Minibinder design against a bacterial YCII-related domain-containing protein

Target sequence: MYLINIAVNDDISPDQHDALFARHISWFQQYFNAGKFVLIGPYSDRERAGVIIAQTASREELDAILSEDAYFPNLAQYEIREFIPKMVGSWQ

Starting binder sequence: SFRREFREFRDRHPDLQAEFLDEAARRHLEILRRAGPGGRREAIARLPDVFEESFADFLRRNADRLAQ

In silico complex, binder last:
Amino acid sequence: MYLINIAVNDDISPDQHDALFARHISWFQQYFNAGKFVLIGPYSDRERAGVIIAQTASREELDAILSEDAYFPNLAQYEIREFIPKMVGSWQ
Amino acid sequence: SFRREFREFRDRHPDLQAEFLDEAARRHLEILRRAGPGGRREAIARLPDVFEESFADFLRRNADRLAQ
């Protein structure tokens, strides 16, 4: 599984950002509903930044999915870490 | 379920999927701009439901193309 931290660059105008954000939402909704993204959320302590947990067959598949994001490659920073989901709780 | 139906659509009709996603993105932008700064959080919270509604509408409008 992969953890993805996304931080959108600060130099985007508010109007340009809305268009990019709408496409970014459609992008992650597609992959959530396809079962590739299993958790998505904005950071509560940073604007224009968030976390995705992805379940893909390979890093190459993940990279192809990320390349479709409206902010890719130069309008956001992407930090990727692979991990093993050893213990998974449920929300209460 | 929506997620199963969406996955089946994605697998069977990749060109129509691309067309749907473009429409969904345009609808999301329209909703965000109409809401303005004061309504933005509520508008964002509704977008998962809007995505499902948009998909159902797209399937109805394109039923003949989906039969091929």
């Amino acid at each position: 599984m992969y953890l993805i931290n996304i931080a959108v660059n600060d130099d985007i105008s508010p109007d340009q950002h809305d268009a990019l954000f709408a496409r970014h939402i459609s992008w992650f909704q597609q992959y959530f509903n396809a079962g590739k993204f299993v958790l998505i959320g904005p950071y509560s302590d940073r604007e224009r930044a968030g976390v995705i947990i992805a379940q893909t067959a390979s890093r190459e598949e993940l990279d192809a999915i990320l390349s479709e994001d409206a902010y890719f490659p130069n309008l956001a920073q992407y930090e990727i870490r692979e991990f093993i989901p050893k213990m998974v709780g449920s929300w209460q | 379920s929506f997620r199963r139906e969406f996955r089946e659509f994605r697998d069977r009709h990749p060109d129509l999927q691309a067309e749907f996603l473009d429409e969904a993105a345009r609808r999301h932008l329209e909703i965000l701009r109409r809401a303005g700064p004061g309504g933005r959080r509520e508008a964002i919270a509704r977008l998962p439901d809007v995505f499902e509604e948009s998909f159902a509408d797209f399937l109805r409008r394109n039923a003949d193309r989906l039969a091929q």

All structures and effects described here were computed, and none was measured.

Trial 1. F6Y, R7H and L21Q were flagged for a large drop in predicted affinity. In the parent, F6 and R7 on the binder's first helix lay against target Q30, N33 and A34. L21, on the second helix, touched target Q30 and formed a backbone hydrogen bond with target S26. The variant could not be placed reliably, leaving each edit's share unknown.

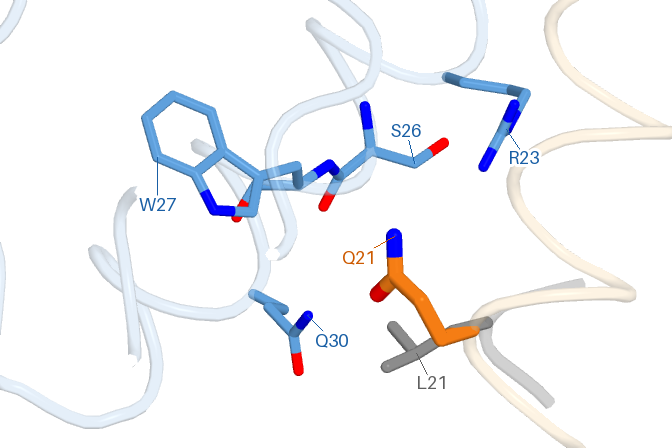
L21Q near target R23, S26, W27 and Q30, with the old side chain gray, the new one orange and target residues blue. Dashes in these pictures mark polar contacts in a single prediction; the description keeps to bonds found in a majority of the models.

Trial 2. H28S with L29A read as a loss in predicted affinity. On the second helix, serine kept the contact with target A22 but gave up histidine's hydrogen bond to target Q29. Alanine hardly reached target D18, A19 and A22, which leucine had covered. Binder F51 gained contact with target S26, while binder L21 lost its bond there. Shortening both side chains may have left too little buried surface.

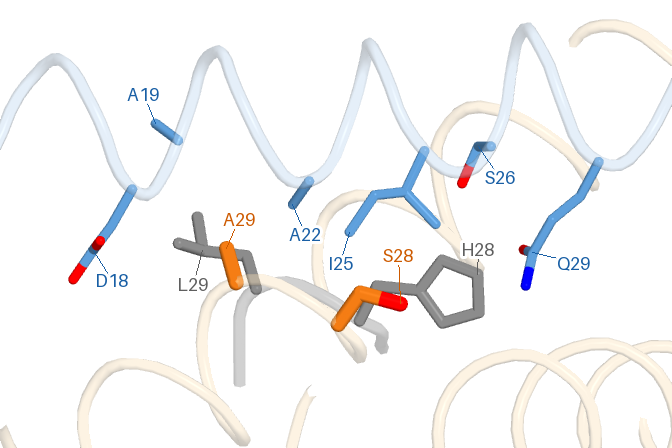
H28S and L29A beside target D18, A19, A22 and Q29.

Trial 3. Modeling suggested that, with F6Y and Q17M, the binder lost much of its affinity. Both positions had met target Q30, F6 through its ring and Q17 through a hydrogen bond that methionine cannot readily replace. No dependable bound structure emerged to show which change mattered.

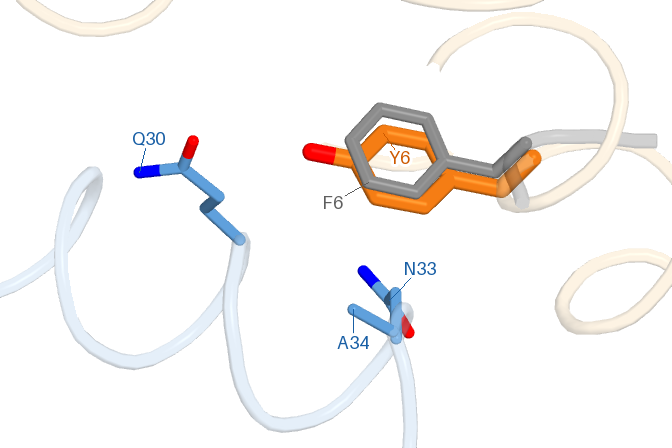
F6Y beside target Q30, N33 and A34.

Trial 4. For F6I and R40D, the predicted outcome was a large loss of affinity. Isoleucine replaced the flat ring lying against target Q30 and N33. On the binder's third helix, aspartate replaced an arginine that had formed a salt bridge with target D18. Repulsion between the two acids was plausible, although the variant's placement was too uncertain to confirm it.

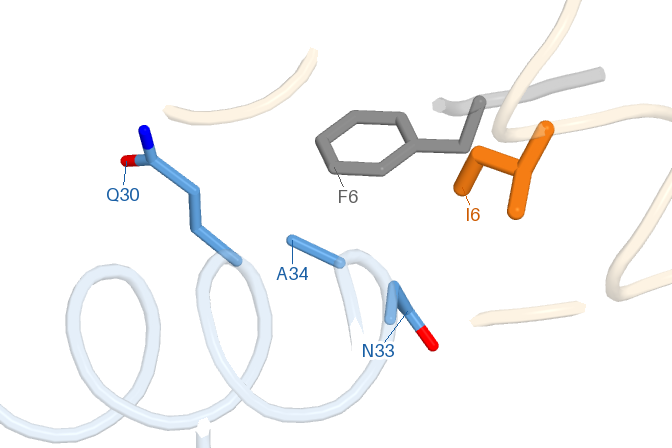
F6I beside target Q30, N33 and A34.

Trial 5. R3E and R33L sent predicted affinity sharply down. Binder R3 had hydrogen-bonded to the backbone of target F32 and touched target N33, whereas binder R33 had only grazed target D15. Glutamate cannot donate a hydrogen bond to a backbone carbonyl as arginine can, which may have contributed. The variant had no well-defined binding position.

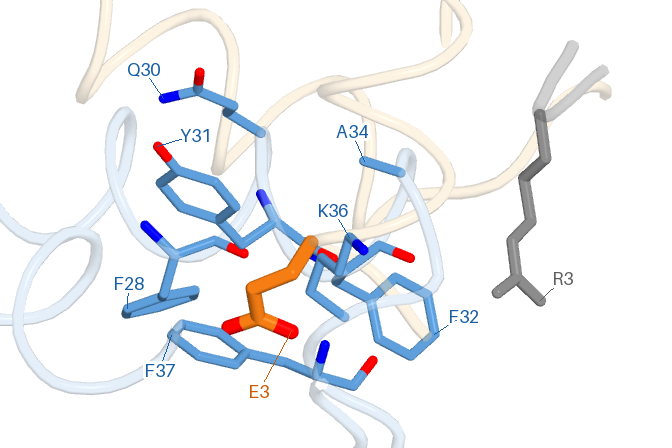
R3E, laid onto the parent's pose, near target Y31, F32, A34 and K36.

Trial 6. L21K with H28S looked like a gain in predicted affinity. Lysine preserved leucine's contact with target Q30 and the backbone bond to target S26, and added a salt bridge to target E68. Its long chain could supply packing while its charged tip reached the acid. S28 again lost the bond to target Q29, and binder F51 gained contacts with target Q30 and N33. The salt bridge was a plausible cause, but L21K was not tested alone. Both edits were carried forward in the new parent.

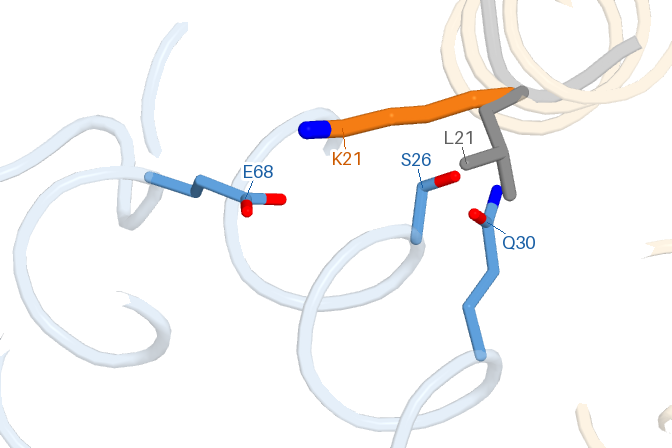
L21K with target S26, Q30 and E68.

Trial 7. Upon F6H, K21F and R40M, the binder lost a great deal of modeled affinity. Neutral side chains replaced K21 and R40, removing the charges that had paired with target E68 and D18. Histidine also put a smaller, more polar ring at position 6, facing target Q30 and N33. Any of these could have mattered, and the model offered no trustworthy complex.

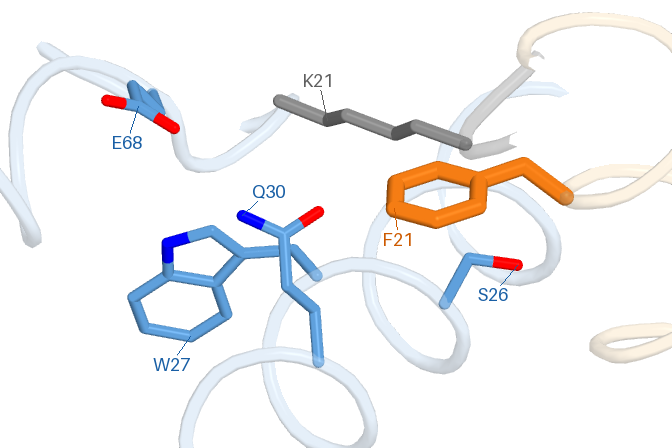
K21F near target S26, W27, Q30 and E68.

Trial 8. The prediction for R10S and A24V was a loss of affinity. Serine gave up R10's contact with target A34, and valine, like the alanine before it, only brushed target S26. Binder R3 and Q17 settled against target F32 and Q30, respectively, while binder S28 left target A22. These mixed shifts did not clearly explain the loss. Both new residues favor helices less than the old ones, which may have played a part.

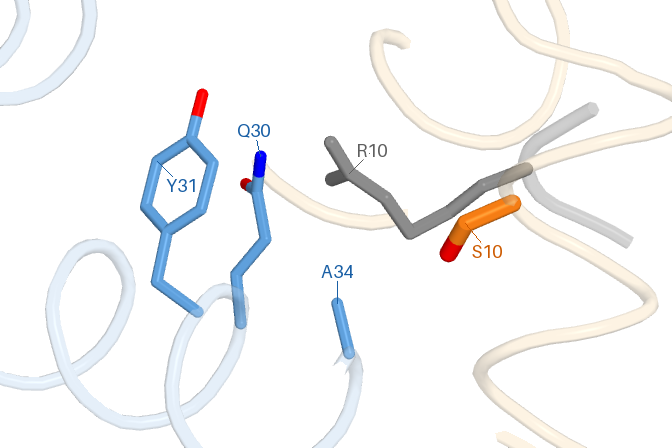
R10S near target Q30, Y31 and A34.

Trial 9. K21S and F51R were flagged for a steep fall in predicted affinity. Serine was too short and lacked the charge to replace the salt bridge to target E68. Arginine removed the third-helix ring that had lain across target Q29, Q30 and N33, whose neutral amides offered it no opposite charge. These explanations remained tentative because the variant could not be positioned with confidence.

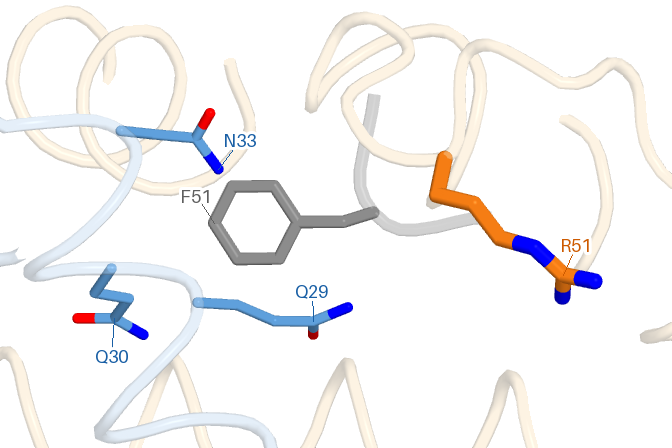
F51R, laid onto the parent's pose, facing target Q29, Q30 and N33.

Trial 10. L47Y with F51S read as a major loss in predicted affinity. Binder L47 had made a hydrophobic contact with target I25 and a backbone hydrogen bond with target Q29. Tyrosine added bulk there, while serine stripped away the ring one helical turn along. The pair probably disrupted the third helix's fit, though no reliable complex was obtained.

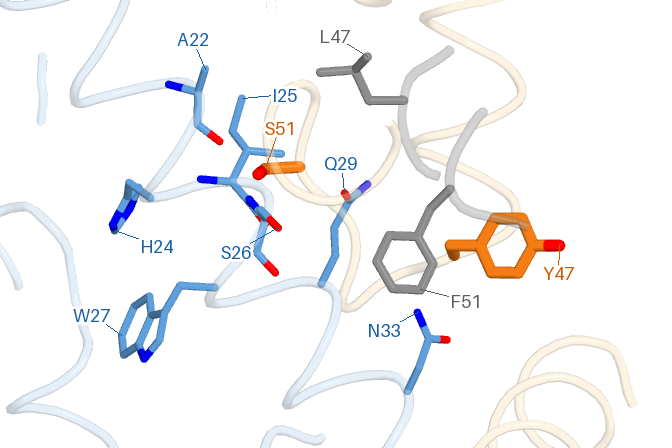
L47Y and F51S, laid onto the parent's pose, near target I25, S26, Q29 and N33.

Trial 11. Modeling suggested that R3A and A24Q greatly weakened binding. Alanine at position 3 scarcely reached target N33, against which arginine had rested. Glutamine at position 24 made only glancing contact with target S26 and Q29. The thinner contact at the first helix may have contributed, but these small changes did not account for so large a loss.

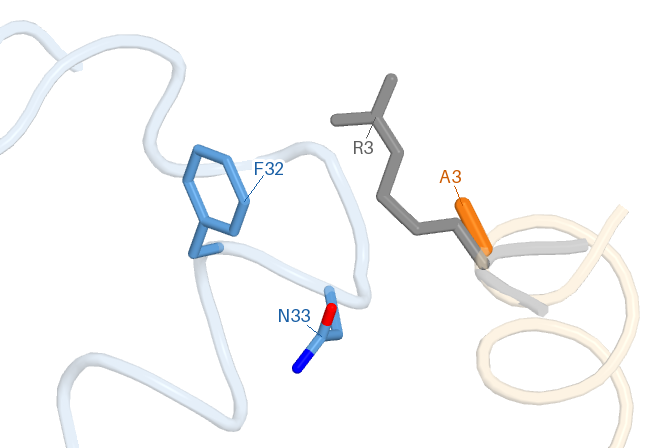
R3A beside target F32 and N33.

Trial 12. For F20H and P48I, the predicted outcome was much weaker binding, with no settled placement on the target. Binder F20 and P48 had only skimmed target Q30 and Q29, respectively, so direct contacts explained little. The edits may instead have disturbed how the binder's helices fitted together.

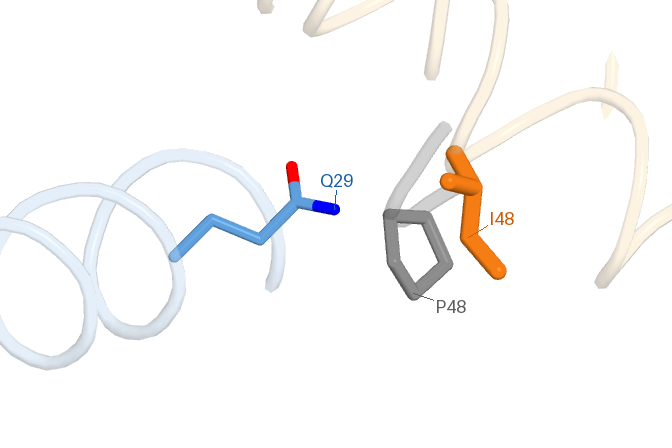
P48I, laid onto the parent's pose, near target Q29.

Trial 13. F2V and A25L brought predicted affinity far down. Valine removed the ring that had met target N33 near the start of the first helix. Leucine enlarged a small second-helix residue that already sat against target R23. Lost packing and crowding were both possible, and the variant's structure was too uncertain to distinguish them.

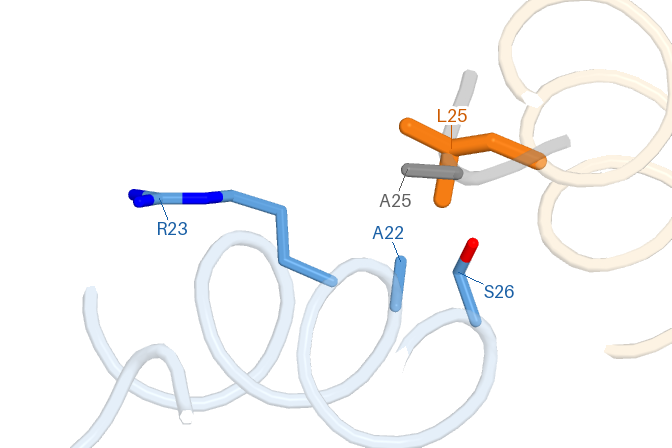
A25L beside target A22, R23 and S26.

Trial 14. R7F, L32W and F51N amounted to a large loss in predicted affinity. Bulky rings replaced R7, which had touched target A34, and L32, which had touched target F21. Asparagine offered far less surface than F51 to target Q29, Q30 and N33. No credible binding position was found. As in trials 9 and 10, replacement of F51 accompanied the loss without being isolated as its cause.

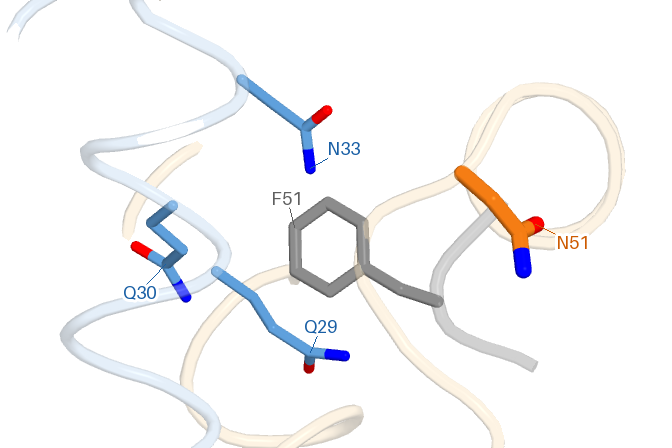
F51N, laid onto the parent's pose, facing target Q29, Q30 and N33.

Trial 15. With R3A and A25D, modeling suggested that the binder lost much of its affinity. Position 3 again lost the long side chain that had reached target N33. Aspartate at position 25 might have paired with target R23, but could also have been hard to accommodate in a tight contact. The model did not settle on a complex, so neither possibility could be checked.

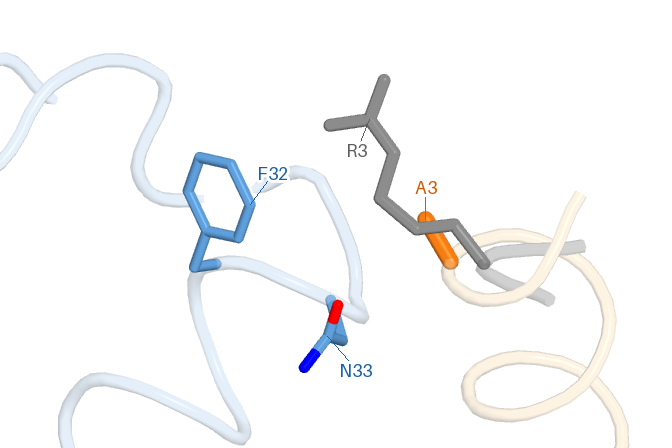
R3A, laid onto the parent's pose, beside target F32 and N33.

Trial 16. For R26D and L29A, the predicted outcome was a gain of affinity. Binder R26 had made no lasting target contact, whereas aspartate formed a salt bridge with target R23, replacing a like charge with a complementary one. A29 gave up leucine's contacts with target D18, A19 and A22 and met R23 instead. Binder A25 left R23 and took over the backbone bond to target S26 from binder K21, while binder F6 reached target A34. Since L29A had also featured in the loss in trial 2, its effect may have depended on the accompanying residues. Both edits entered the parent.

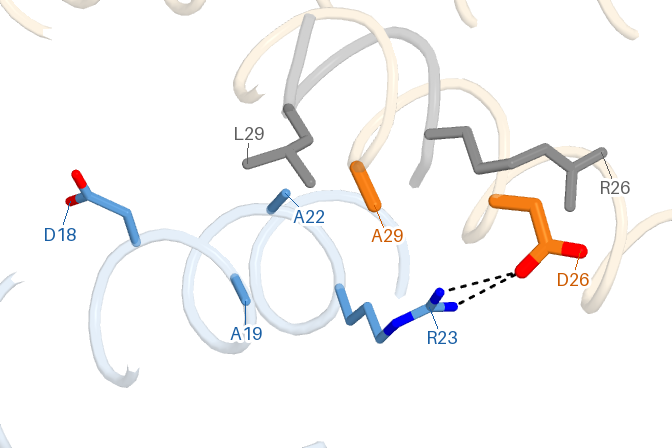
R26D and L29A with target D18, A19, A22 and R23.

Trial 17. R10A, Q17N and D64E moved predicted affinity up. Alanine gave up the contact with target A34, the shorter asparagine kept the hydrogen bond to target Q30, and position 64 stayed clear of the target. Binder K21 gained a hydrogen bond to target Y31. The gain could have reflected a subtle repositioning, or the good helix propensity of alanine and glutamate. It also suggested that losing R10's contact was not enough to explain trial 8. All three edits were carried forward.

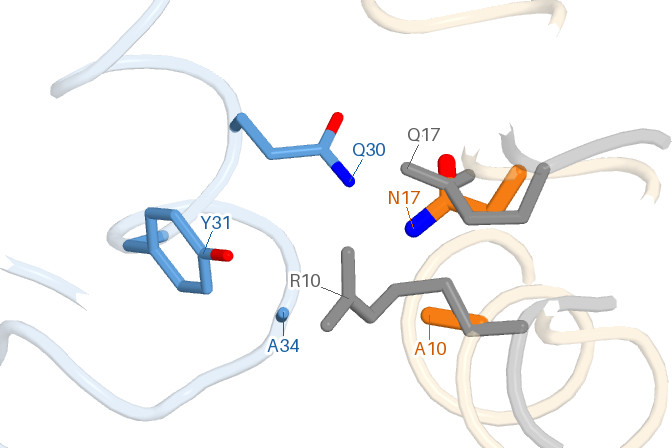
R10A and Q17N near target Q30, Y31 and A34.

Trial 18. R3W with N17Q read as a severe loss in predicted affinity. In this parent, R3 lay against target F32 and N33 and hydrogen-bonded to the F32 backbone, an arrangement that rigid tryptophan might not reproduce. Glutamine at position 17 had bonded to target Q30 in earlier parents, making R3W the likelier cause. That remained an inference, as the variant could not be placed reliably.

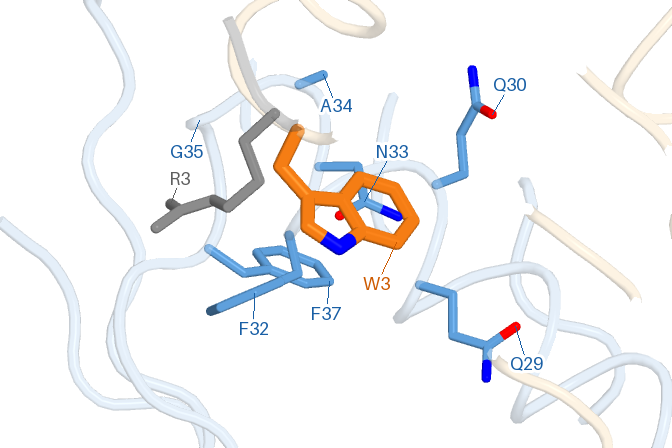
R3W, laid onto the parent's pose, near target F32, N33, A34 and G35.

Trial 19. Modeling suggested that, upon R3Y, F6Y and K21S, the binder lost substantial affinity. Y3 still touched target F32 and N33 but lacked the backbone hydrogen bond. Y6 kept target N33 and A34 but lost Q30. S21 hydrogen-bonded to target Q30, while binder N17 ceased to, and lysine's links to target Y31 and E68 disappeared. The tyrosines could therefore fit, and the missing polar interactions offered a plausible explanation for the loss.

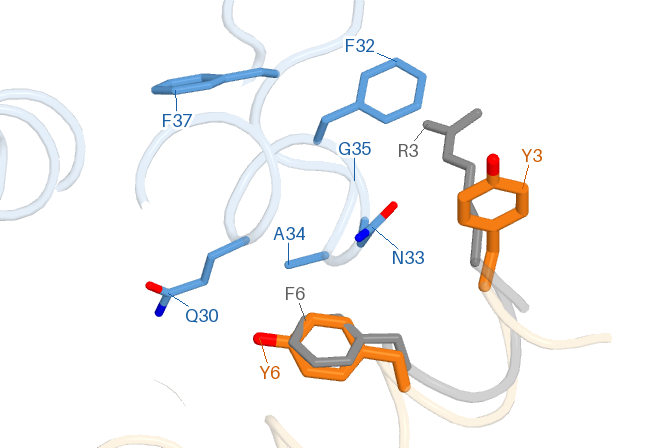
R3Y and F6Y beside target Q30, F32, N33 and A34.

The best design came from trial 17 and carried R10A, Q17N, L21K, R26D, H28S, L29A and D64E. It had a confidently modeled interface and far better predicted binding than the start.

Final binder sequence: SFRREFREFADRHPDLNAEFKDEAADRSAEILRRAGPGGRREAIARLPDVFEESFADFLRRNAERLAQ

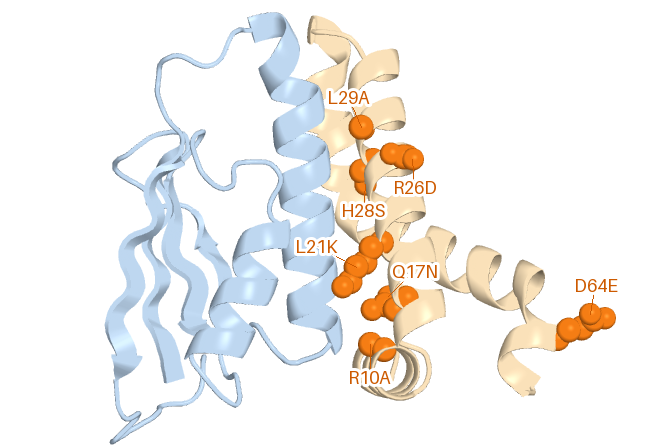
The final complex, with the target pale blue, the binder pale orange and side chains that differ from the start as orange spheres.

The predictions favored a binder that covered the target's helical surface from D18 to A34 and complemented the charges around it. That meant lysine at binder position 21 for target E68 and Y31, aspartate at 26 for target R23, and arginine at 40 for target D18. Arginine at 3 and an amide at 17 supplied hydrogen bonds to the target's F32 backbone and Q30, respectively.

For packing, the favored design kept phenylalanines at binder positions 2, 6 and 51 over the patch formed by target Q29, Q30, N33 and A34, with binder R7 also against A34. Binder L32, I44 and L47 provided aliphatic contacts along target F21, A22 and I25. Small residues sufficed at binder positions 10, 28 and 29.

The predictions disfavored variants that replaced binder R3, F6 or F51, removed the positive charge at 21 or 40, enlarged A25, or altered F20 and P48 together. Every trial combined edits, so these preferences are better supported as a set than position by position.